Changing a nanobody against an archaeal acylphosphatase

The target is an acylphosphatase from Archaea: MQIRAIAIVHGKVQGVGFRAATRALALDLGVKGYVENLSDGTVRVVAEAEEDIMENFLKCIEARELFGKNIVSKMDVTRENATGEFNDFSILR

The starting nanobody, numbered sequentially along its chain, is: QVQLVESGGGLVQAGGSLRLSCAASGSTFSSLPIGWYRQAPGKQRDFLAVIFRKGLELYADSVKGRFTISRDNAKNTAYLQMNSLKVEDTAVYYCAAIDLTPPLKTYWGQGTQVTVSS

Predicted starting complex, target first:
């Protein structure tokens, strides 16, 4: 079942390659949506995928192994029904 | 299951170069992101670089421009080319393969020592 997740990602997540890593992970896993920096220093990730793939994707963007340390301090995730509107995974800003 | 063995470490003078290799045995090397990490004495393990299945490369700021990650899927091997080495690059270097399918698994090598002398 396709779901949508909206994650607000907190931490030292701007200016460190986080958006590029998120897009690379999304492309590898087949996740569609976008990632963008917000003016308050957080990053918004909007993603659509099957539920199991979504769980893996969210764990991967927090994954300490990619960065060797915790750059993500928390994620606030809201889940919704997918709309199917995305065809790729983009970096908006 | 994936098993990883690092090689190519050693003693090098500052300003010099080394190429580390990460040889994989077992299953599907070409389908996994491969990363390089290091741990200096008394410090936490640091991320250096990762190369994704489709070829995107990411680097830590501390090594960008000096280190280059690559992979050769025909040889089941990833590489870290390290140029312009500094004394602070002295560490044990590890490679890791990351299986992104459920459940998430990370396979670590045992490490290779790099020592940079002034």
């Amino acid at each position: 079942m396709q779901i949508r997740a909206i994650a607000i990602v907190h931490g030292k997540v701007q200016g460190v390659g986080f958006r590029a890593a998120t897009r690379a992970l999304a492309l590898d896993l087949g996740v569609k949506g976008y990632v963008e920096n917000l003016s308050d220093g957080t990053v918004r990730v909007v993603a659509e995928a099957e539920e199991d793939i979504m769980e893996n994707f969210l764990k991967c963007i927090e994954a300490r192994e990619l960065f060797g340390k915790n750059i993500v301090s928390k994620m606030d995730v809201t889940r919704e029904n997918a709309t199917g509107e995305f065809n790729d995974f983009s970096i908006l800003r | 299951q994936v098993q990883l063995v690092e090689s190519g470490g050693g003693l090098v003078q500052a300003g010099g170069s080394l190429r580390l290799s990460c040889a994989a045995s077992g299953s599907t090397f070409s389908s996994l992101p491969i990363g390089w990490y290091r741990q200096a004495p008394g410090k936490q393990r640091d991320f250096l670089a990762v190369i994704f299945r489709k070829g995107l490369e990411l680097y830590a700021d501390s090594v960008k421009g000096r280190f280059t990650i690559s992979r050769d899927n025909a040889k089941n091997t990833a590489y870290l080319q390290m140029n312009s080495l500094k004394v602070e690059d002295t560490a044990v270097y590890y490679c890791a393969a990351i299986d992104l399918t459920p459940p998430l698994k990370t396979y670590w090598g045992q490490g290779t020592q790099v020592t940079v002398s002034s």

Nothing here is measured; every structure and every effect on binding is a prediction.

1. Problem: Binder Leu58 touches target Ala21, while binder Leu100 meets target Leu25 and Leu29 and makes a backbone hydrogen bond to Asn56. Does L58F with L100Q outperform the starting design, our first incumbent? Solution: No, it is predicted to underperform badly, with no reliable pose. A polar glutamine may suit those leucines poorly, though the bulkier Phe58 could also be responsible.

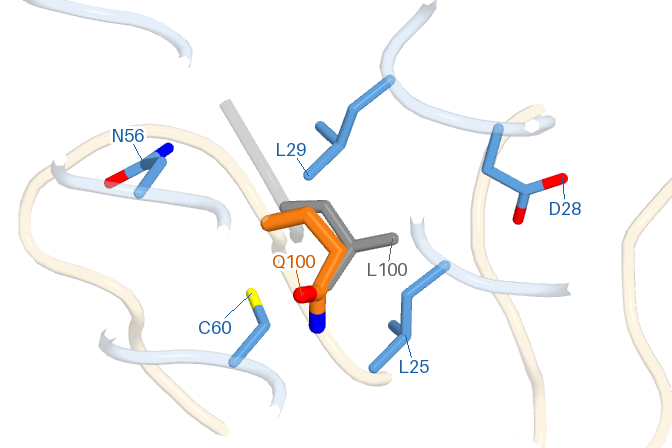
L100Q, overlaid on the incumbent's pose, near target Leu25, Leu29 and Asn56, with the old side chain gray, the new one orange and target residues blue. In every panel, a dashed line is a polar contact in that particular model; a bond that most other predictions lack is treated as absent in the text.

2. Problem: In the binder's CDR3, Ile98 contacts target Leu66, Leu100 the Leu25/Leu29 pair, and Leu104 Cys60. Is a variant with I98Y, L100F and L104Y worse than the incumbent? Solution: Yes, it is predicted to be far worse. Its placement is uncertain; three aromatic rings may overcrowd the contact.

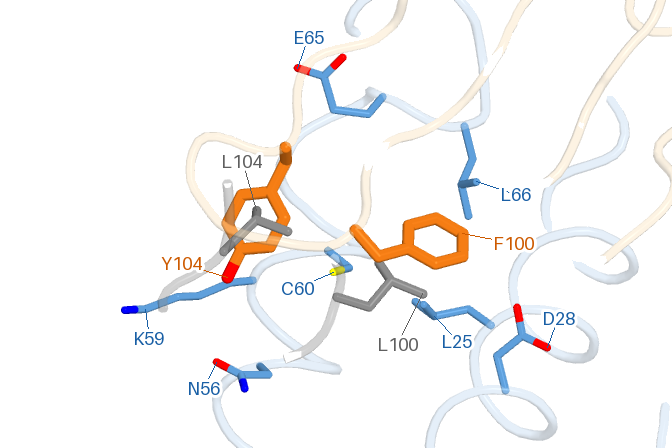
L100F and L104Y near target Leu25, Asn56 and Cys60.

3. Problem: Binder Phe52 rests against target Ala24, Leu25 and Leu66, Arg53 hydrogen-bonds to the target's Asp28 backbone, and Leu104 meets target Cys60. Are F52A, R53P and L104R together a good idea? Solution: A bad idea; predicted binding drops steeply, and no dependable pose emerges. Losing a ring, constraining CDR2 with proline or adding charge at a nonpolar contact could each hurt.

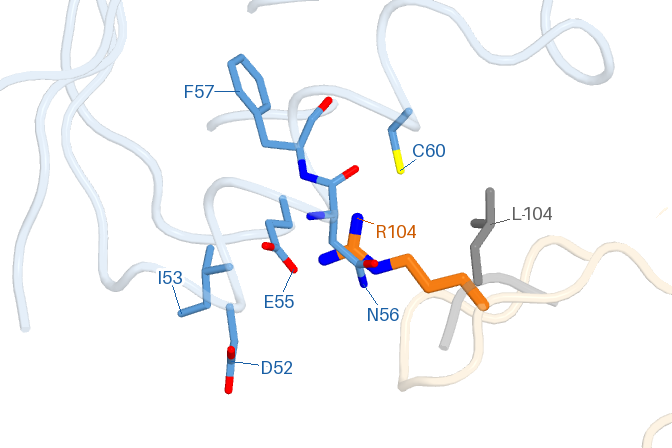
L104R, overlaid on the incumbent's pose, near target Asn56 and Cys60.

4. Problem: Binder Leu104 lies against target Cys60. How does L104F alone change binding? Solution: It erodes predicted binding and leaves the pose in doubt. Both side chains are hydrophobic, so the ring's size or shape is the likely difficulty.

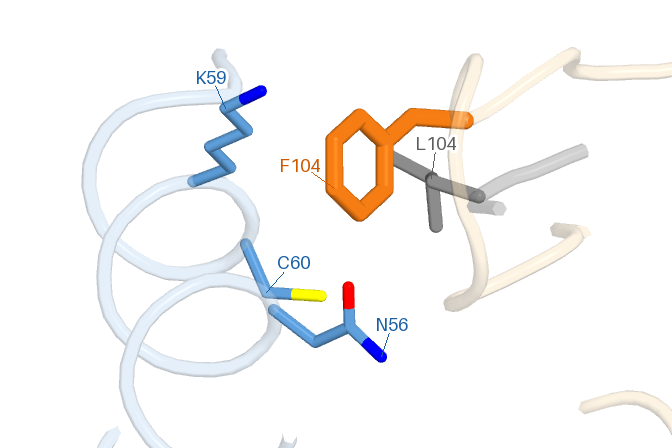
L104F near target Asn56, Lys59 and Cys60.

5. Problem: Binder Pro102 touches target Asn56, and Leu104 touches target Cys60. If we make P102D and L104P, do we lose affinity? Solution: No, predicted affinity is about the same, and the incumbent stays. Asp102 forms a salt bridge with target Lys59, while Pro104 meets target Glu65. The new charge pair may offset the lost Cys60 contact.

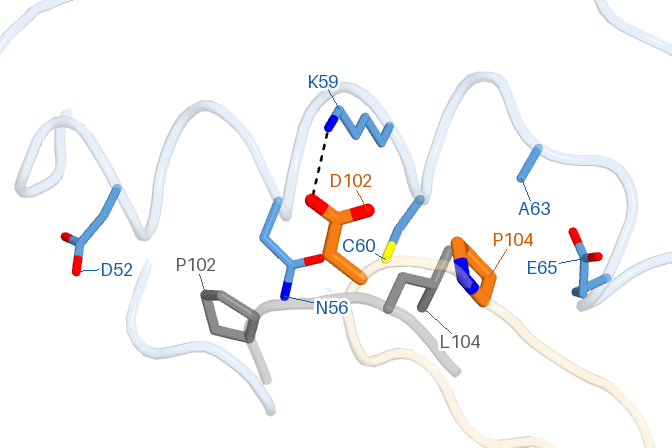
P102D and L104P near target Asn56, Lys59, Cys60 and Glu65.

6. Problem: Binder Leu56 contacts target Ala24, and Thr106 contacts target Glu65. Is it correct that L56W with T106H outperforms the incumbent? Solution: Incorrect; it is predicted to underperform. No trustworthy pose results. Tryptophan may be too large here, but the histidine cannot be excluded.

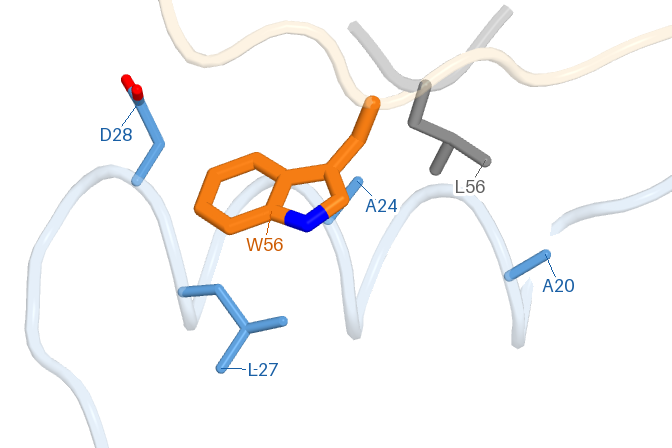
L56W near target Ala20 and Ala24.

7. Problem: Binder Phe52 and Ile98 both touch target Leu66, and Arg53 bonds to the target's Asp28 backbone. Is the combination of F52A, R53K and I98E worse than the incumbent? Solution: Yes, far worse by prediction, without a convincing pose. Leu66 probably loses two hydrophobic partners at once, although the lysine's part is unknown.

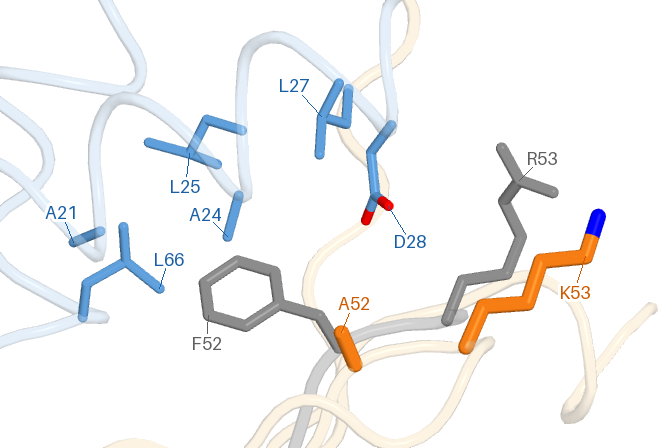
F52A and R53K, overlaid on the incumbent's pose, near target Ala24, Asp28 and Leu66.

8. Problem: Binder Leu56 rests on target Ala24, and Thr101 only grazes target Asn56. L56F with T101L: good idea or bad? Solution: A good idea; predicted affinity rises, and this becomes the incumbent. Phe56 covers target Ala20 and Ala24, Leu101 makes a backbone hydrogen bond to Asn56, and binder Phe47 and Phe52 gain contacts. Small helical alanines plausibly leave room for a flat ring, but either change could supply the gain.

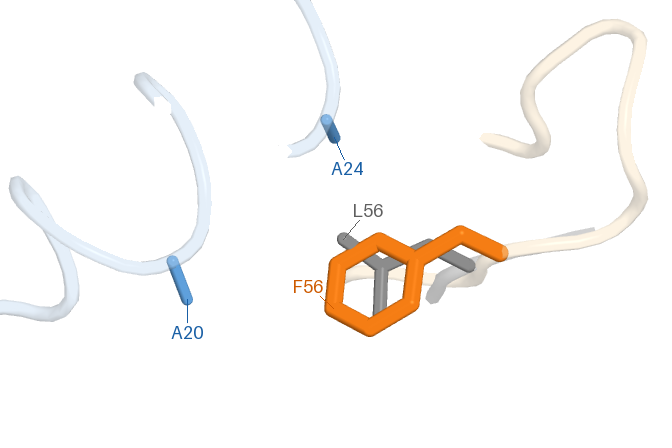
L56F near target Ala20 and Ala24.

9. Problem: Binder Phe56 covers target Ala20 and Ala24, Leu100 meets target Leu25, Asp28, Leu29 and Asn56, and Leu104 meets target Lys59 and Cys60. What do F56E, L100I and L104V do to binding? Solution: They sharply erode predicted binding. The pose shifts: Glu56 keeps only Ala24, Val104 scarcely reaches the target, and Ile100 trades Asp28 for Cys60. Lost hydrophobic cover at binder positions 56 and 104 is a plausible cause.

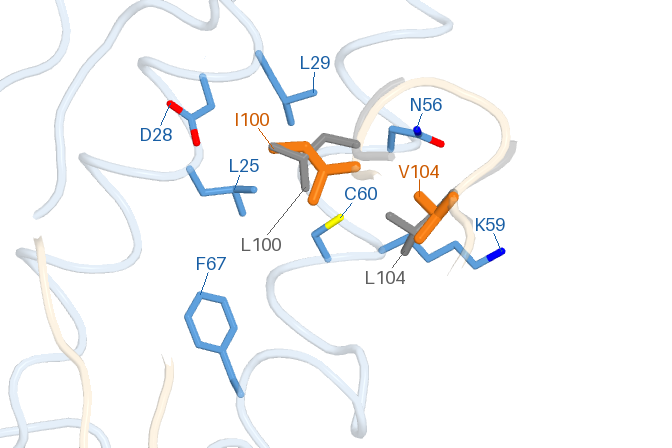
L100I and L104V near target Leu25, Leu29 and Cys60.

10. Problem: Binder Lys54, in CDR2, just brushes target Leu27 and Asp28. If we make K54R, do we lose affinity? Solution: No, we are predicted to gain it, and the variant becomes the incumbent. Arg54 settles against Leu27. Its broad guanidinium group probably offers more contact while keeping a positive charge near Asp28.

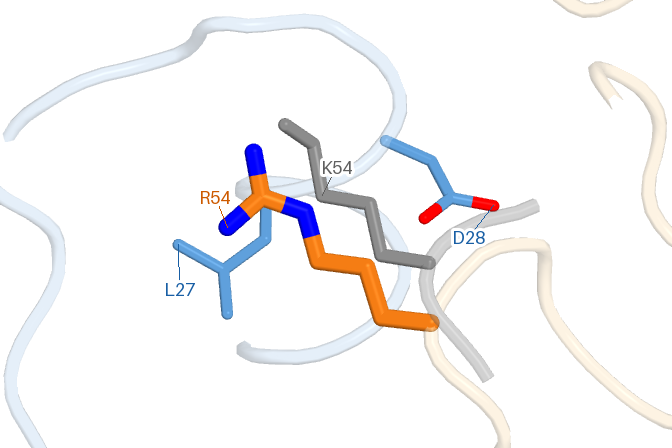
K54R near target Leu27 and Asp28.

11. Problem: Binder Phe52 now contacts target Ala24, Leu25, Asp28 and Phe67. Does F52M outperform the incumbent? Solution: No, it is predicted to underperform. Met52 keeps Ala24 and Leu25 and reaches Leu66, but loses Asp28 and Phe67, while neighboring contacts rearrange. A flexible chain probably fills this site less well than a rigid ring.

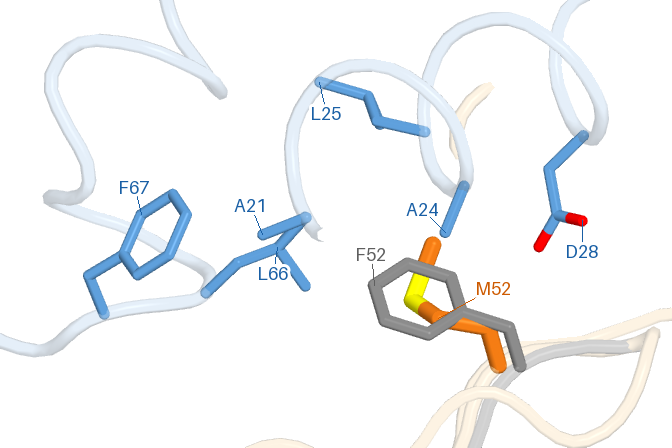
F52M near target Ala24, Leu25, Leu66 and Phe67.

12. Problem: Binder Arg53 hydrogen-bonds through its backbone to target Asp28, and Phe56 covers target Ala20 and Ala24. Is R53N with F56W worse than the incumbent? Solution: Yes, it is expected to be much worse, and its pose is unresolved. Tryptophan here accompanies a second loss, suggesting a size limit, though removing a positive charge near Asp28 may also matter.

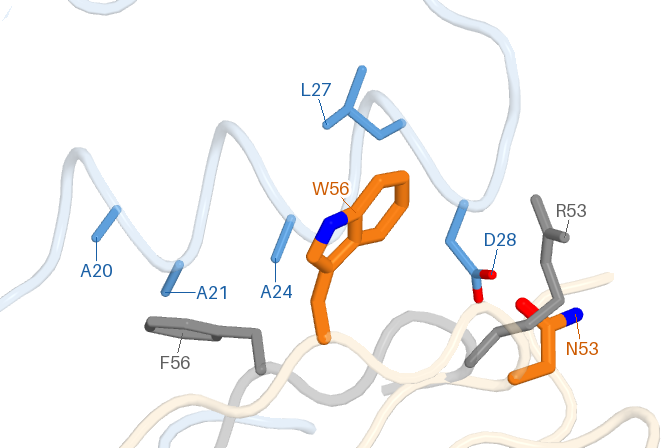
R53N and F56W near target Ala20, Ala24 and Asp28.

13. Problem: Binder Arg54 leans on target Leu27, and Thr106 lightly touches target Leu66. Is R54Y with T106N a good idea? Solution: A bad idea; modelled binding drops a long way. Tyr54 still meets Leu27, but Asn106 holds no lasting contact and binder Tyr37 stops packing against Leu66. The missing charge may contribute, yet the contacts hardly explain so large a fall.

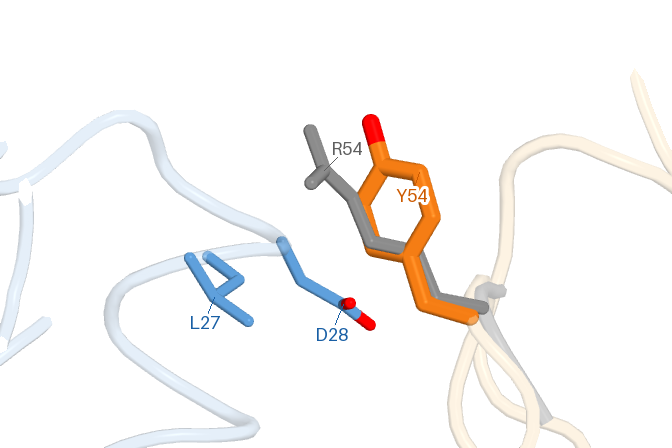
R54Y near target Leu27 and Asp28.

14. Problem: Binder Pro33, in CDR1, skims target Asp28. How does P33Y affect binding? Solution: It weakens predicted binding. Tyr33 reaches target Leu25, Asp28 and Leu66 and hydrogen-bonds to Asp28, while binder Tyr37 loses Leu66 and Val50 loses Phe67. The contacts give no clear explanation; perhaps proline helps hold the loop's shape.

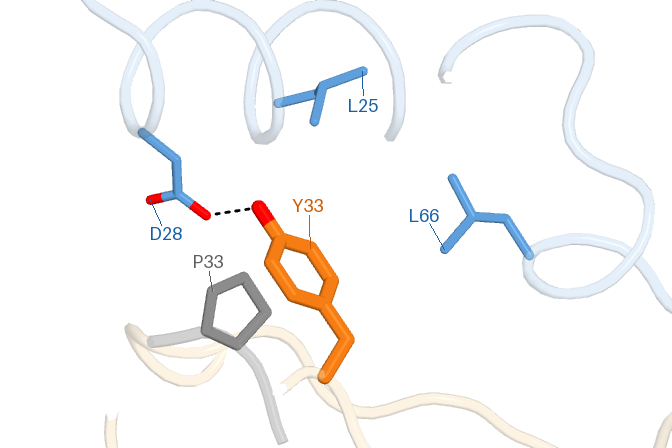
P33Y near target Leu25, Asp28 and Leu66.

15. Problem: Binder Arg54 lies against target Leu27. If we make R54A, do we lose affinity? Solution: Yes, predicted affinity falls. Ala54 gives up Leu27 and only grazes Asp28, and binder Leu101 loses its hydrogen bond to target Asn56. Arginine's reach, charge or both appear to matter.

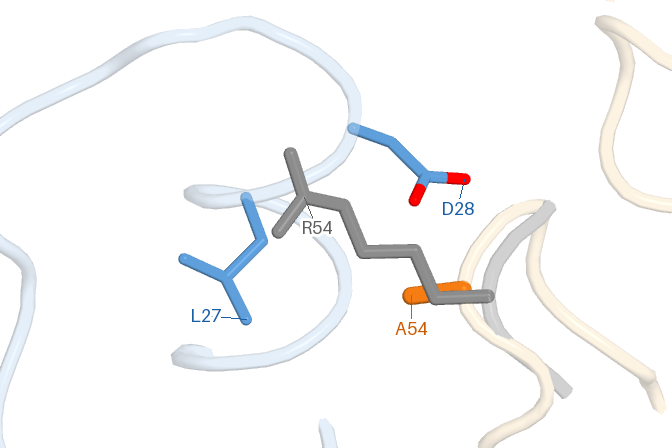
R54A near target Leu27 and Asp28.

16. Problem: Binder Leu32 has no stable target contact, Leu100 meets target Leu25 and Leu29, and both Leu100 and Leu101 make backbone hydrogen bonds to target Asn56. Does a variant with L32Y, L100I and L101F outperform the incumbent? Solution: Yes, it is predicted to, and all three changes carry forward. Ile100 adds target Asp28 and Cys60, Phe101 adds target Leu29 and Ile53, and both bonds persist; Tyr32 still has no steady partner. Fuller hydrophobic packing is the likely reason, though no change is isolated. L100I also appears in step 9, so that loss need not be its doing.

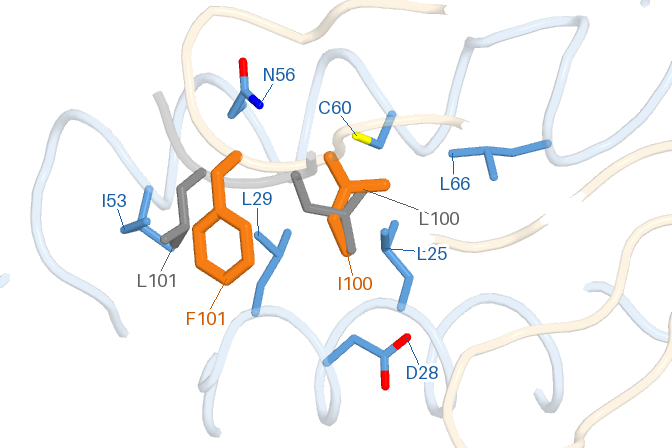
L100I and L101F near target Leu25, Leu29, Ile53, Asn56 and Cys60.

17. Problem: Binder Leu104 still contacts target Cys60. Is L104S worse than the incumbent? Solution: Yes, it is predicted to be worse. Ser104 leaves Cys60 and merely brushes target Asn56 and Lys59, and binder Phe101 loses its bond to Asn56. Taken with step 4, this suggests a preference for a medium-sized aliphatic side chain.

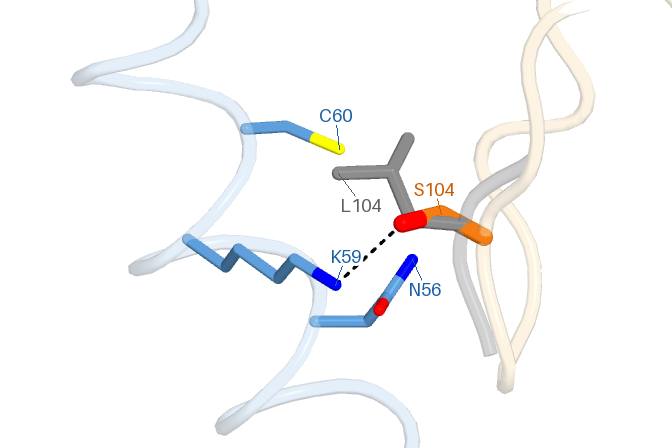
L104S near target Asn56, Lys59 and Cys60.

18. Problem: Binder Arg54 now touches target Leu27, hydrogen-bonds to its backbone and forms a salt bridge with Asp28; binder Ile98 meets target Glu65 and Leu66. R54D with I98V: good idea or bad? Solution: A bad idea; predicted binding drops. Asp54 loses those interactions and only skims target Ala24, while Val98 keeps Leu66 alone. Repulsion from Asp28 is plausible, but the shorter valine may contribute.

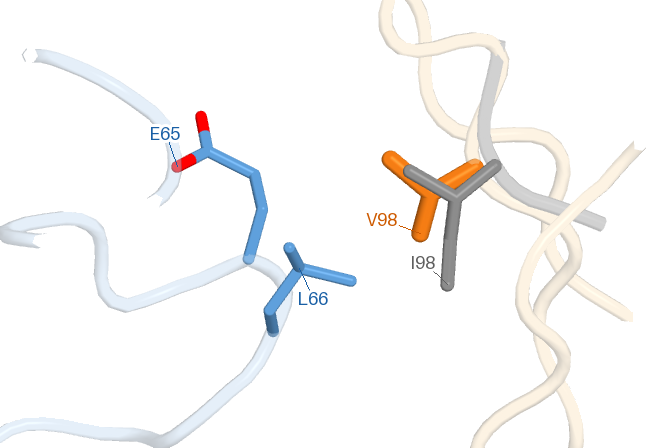
I98V near target Glu65 and Leu66.

The best design comes from step 16 and differs from the start by L32Y, K54R, L56F, L100I and T101F. It is predicted to bind far better, with a confidently modelled interface: QVQLVESGGGLVQAGGSLRLSCAASGSTFSSYPIGWYRQAPGKQRDFLAVIFRRGFELYADSVKGRFTISRDNAKNTAYLQMNSLKVEDTAVYYCAAIDIFPPLKTYWGQGTQVTVSS

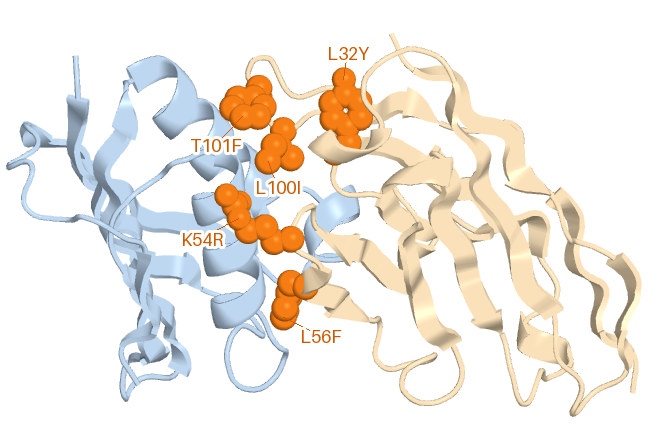
The final complex, with the target pale blue, the binder pale orange and the changed side chains as orange spheres.

What does this target want? The predictions favor close hydrophobic cover of its helices, with positive charge beside Asp28. In CDR2, they favor Phe52 over target Ala24, Leu25 and Leu66, Phe56 over the target's helical alanines, and Arg53 and Arg54 paired with target Asp28. In CDR3, they favor Ile98 against target Leu66, Ile100 and Phe101 around target Leu29 with backbone bonds to Asn56, and Leu104 against target Cys60. Framework Tyr37, Phe47 and Trp108, never changed here, all meet target Glu65.

Single changes argue against methionine at binder position 52, alanine at 54, tyrosine at 33, and phenylalanine or serine at 104. Combined changes warn, less firmly, against tryptophan at 56, an acid at 54, and polar or charged groups in place of the central hydrophobic contacts. Extra contacts alone do not ensure better predicted binding.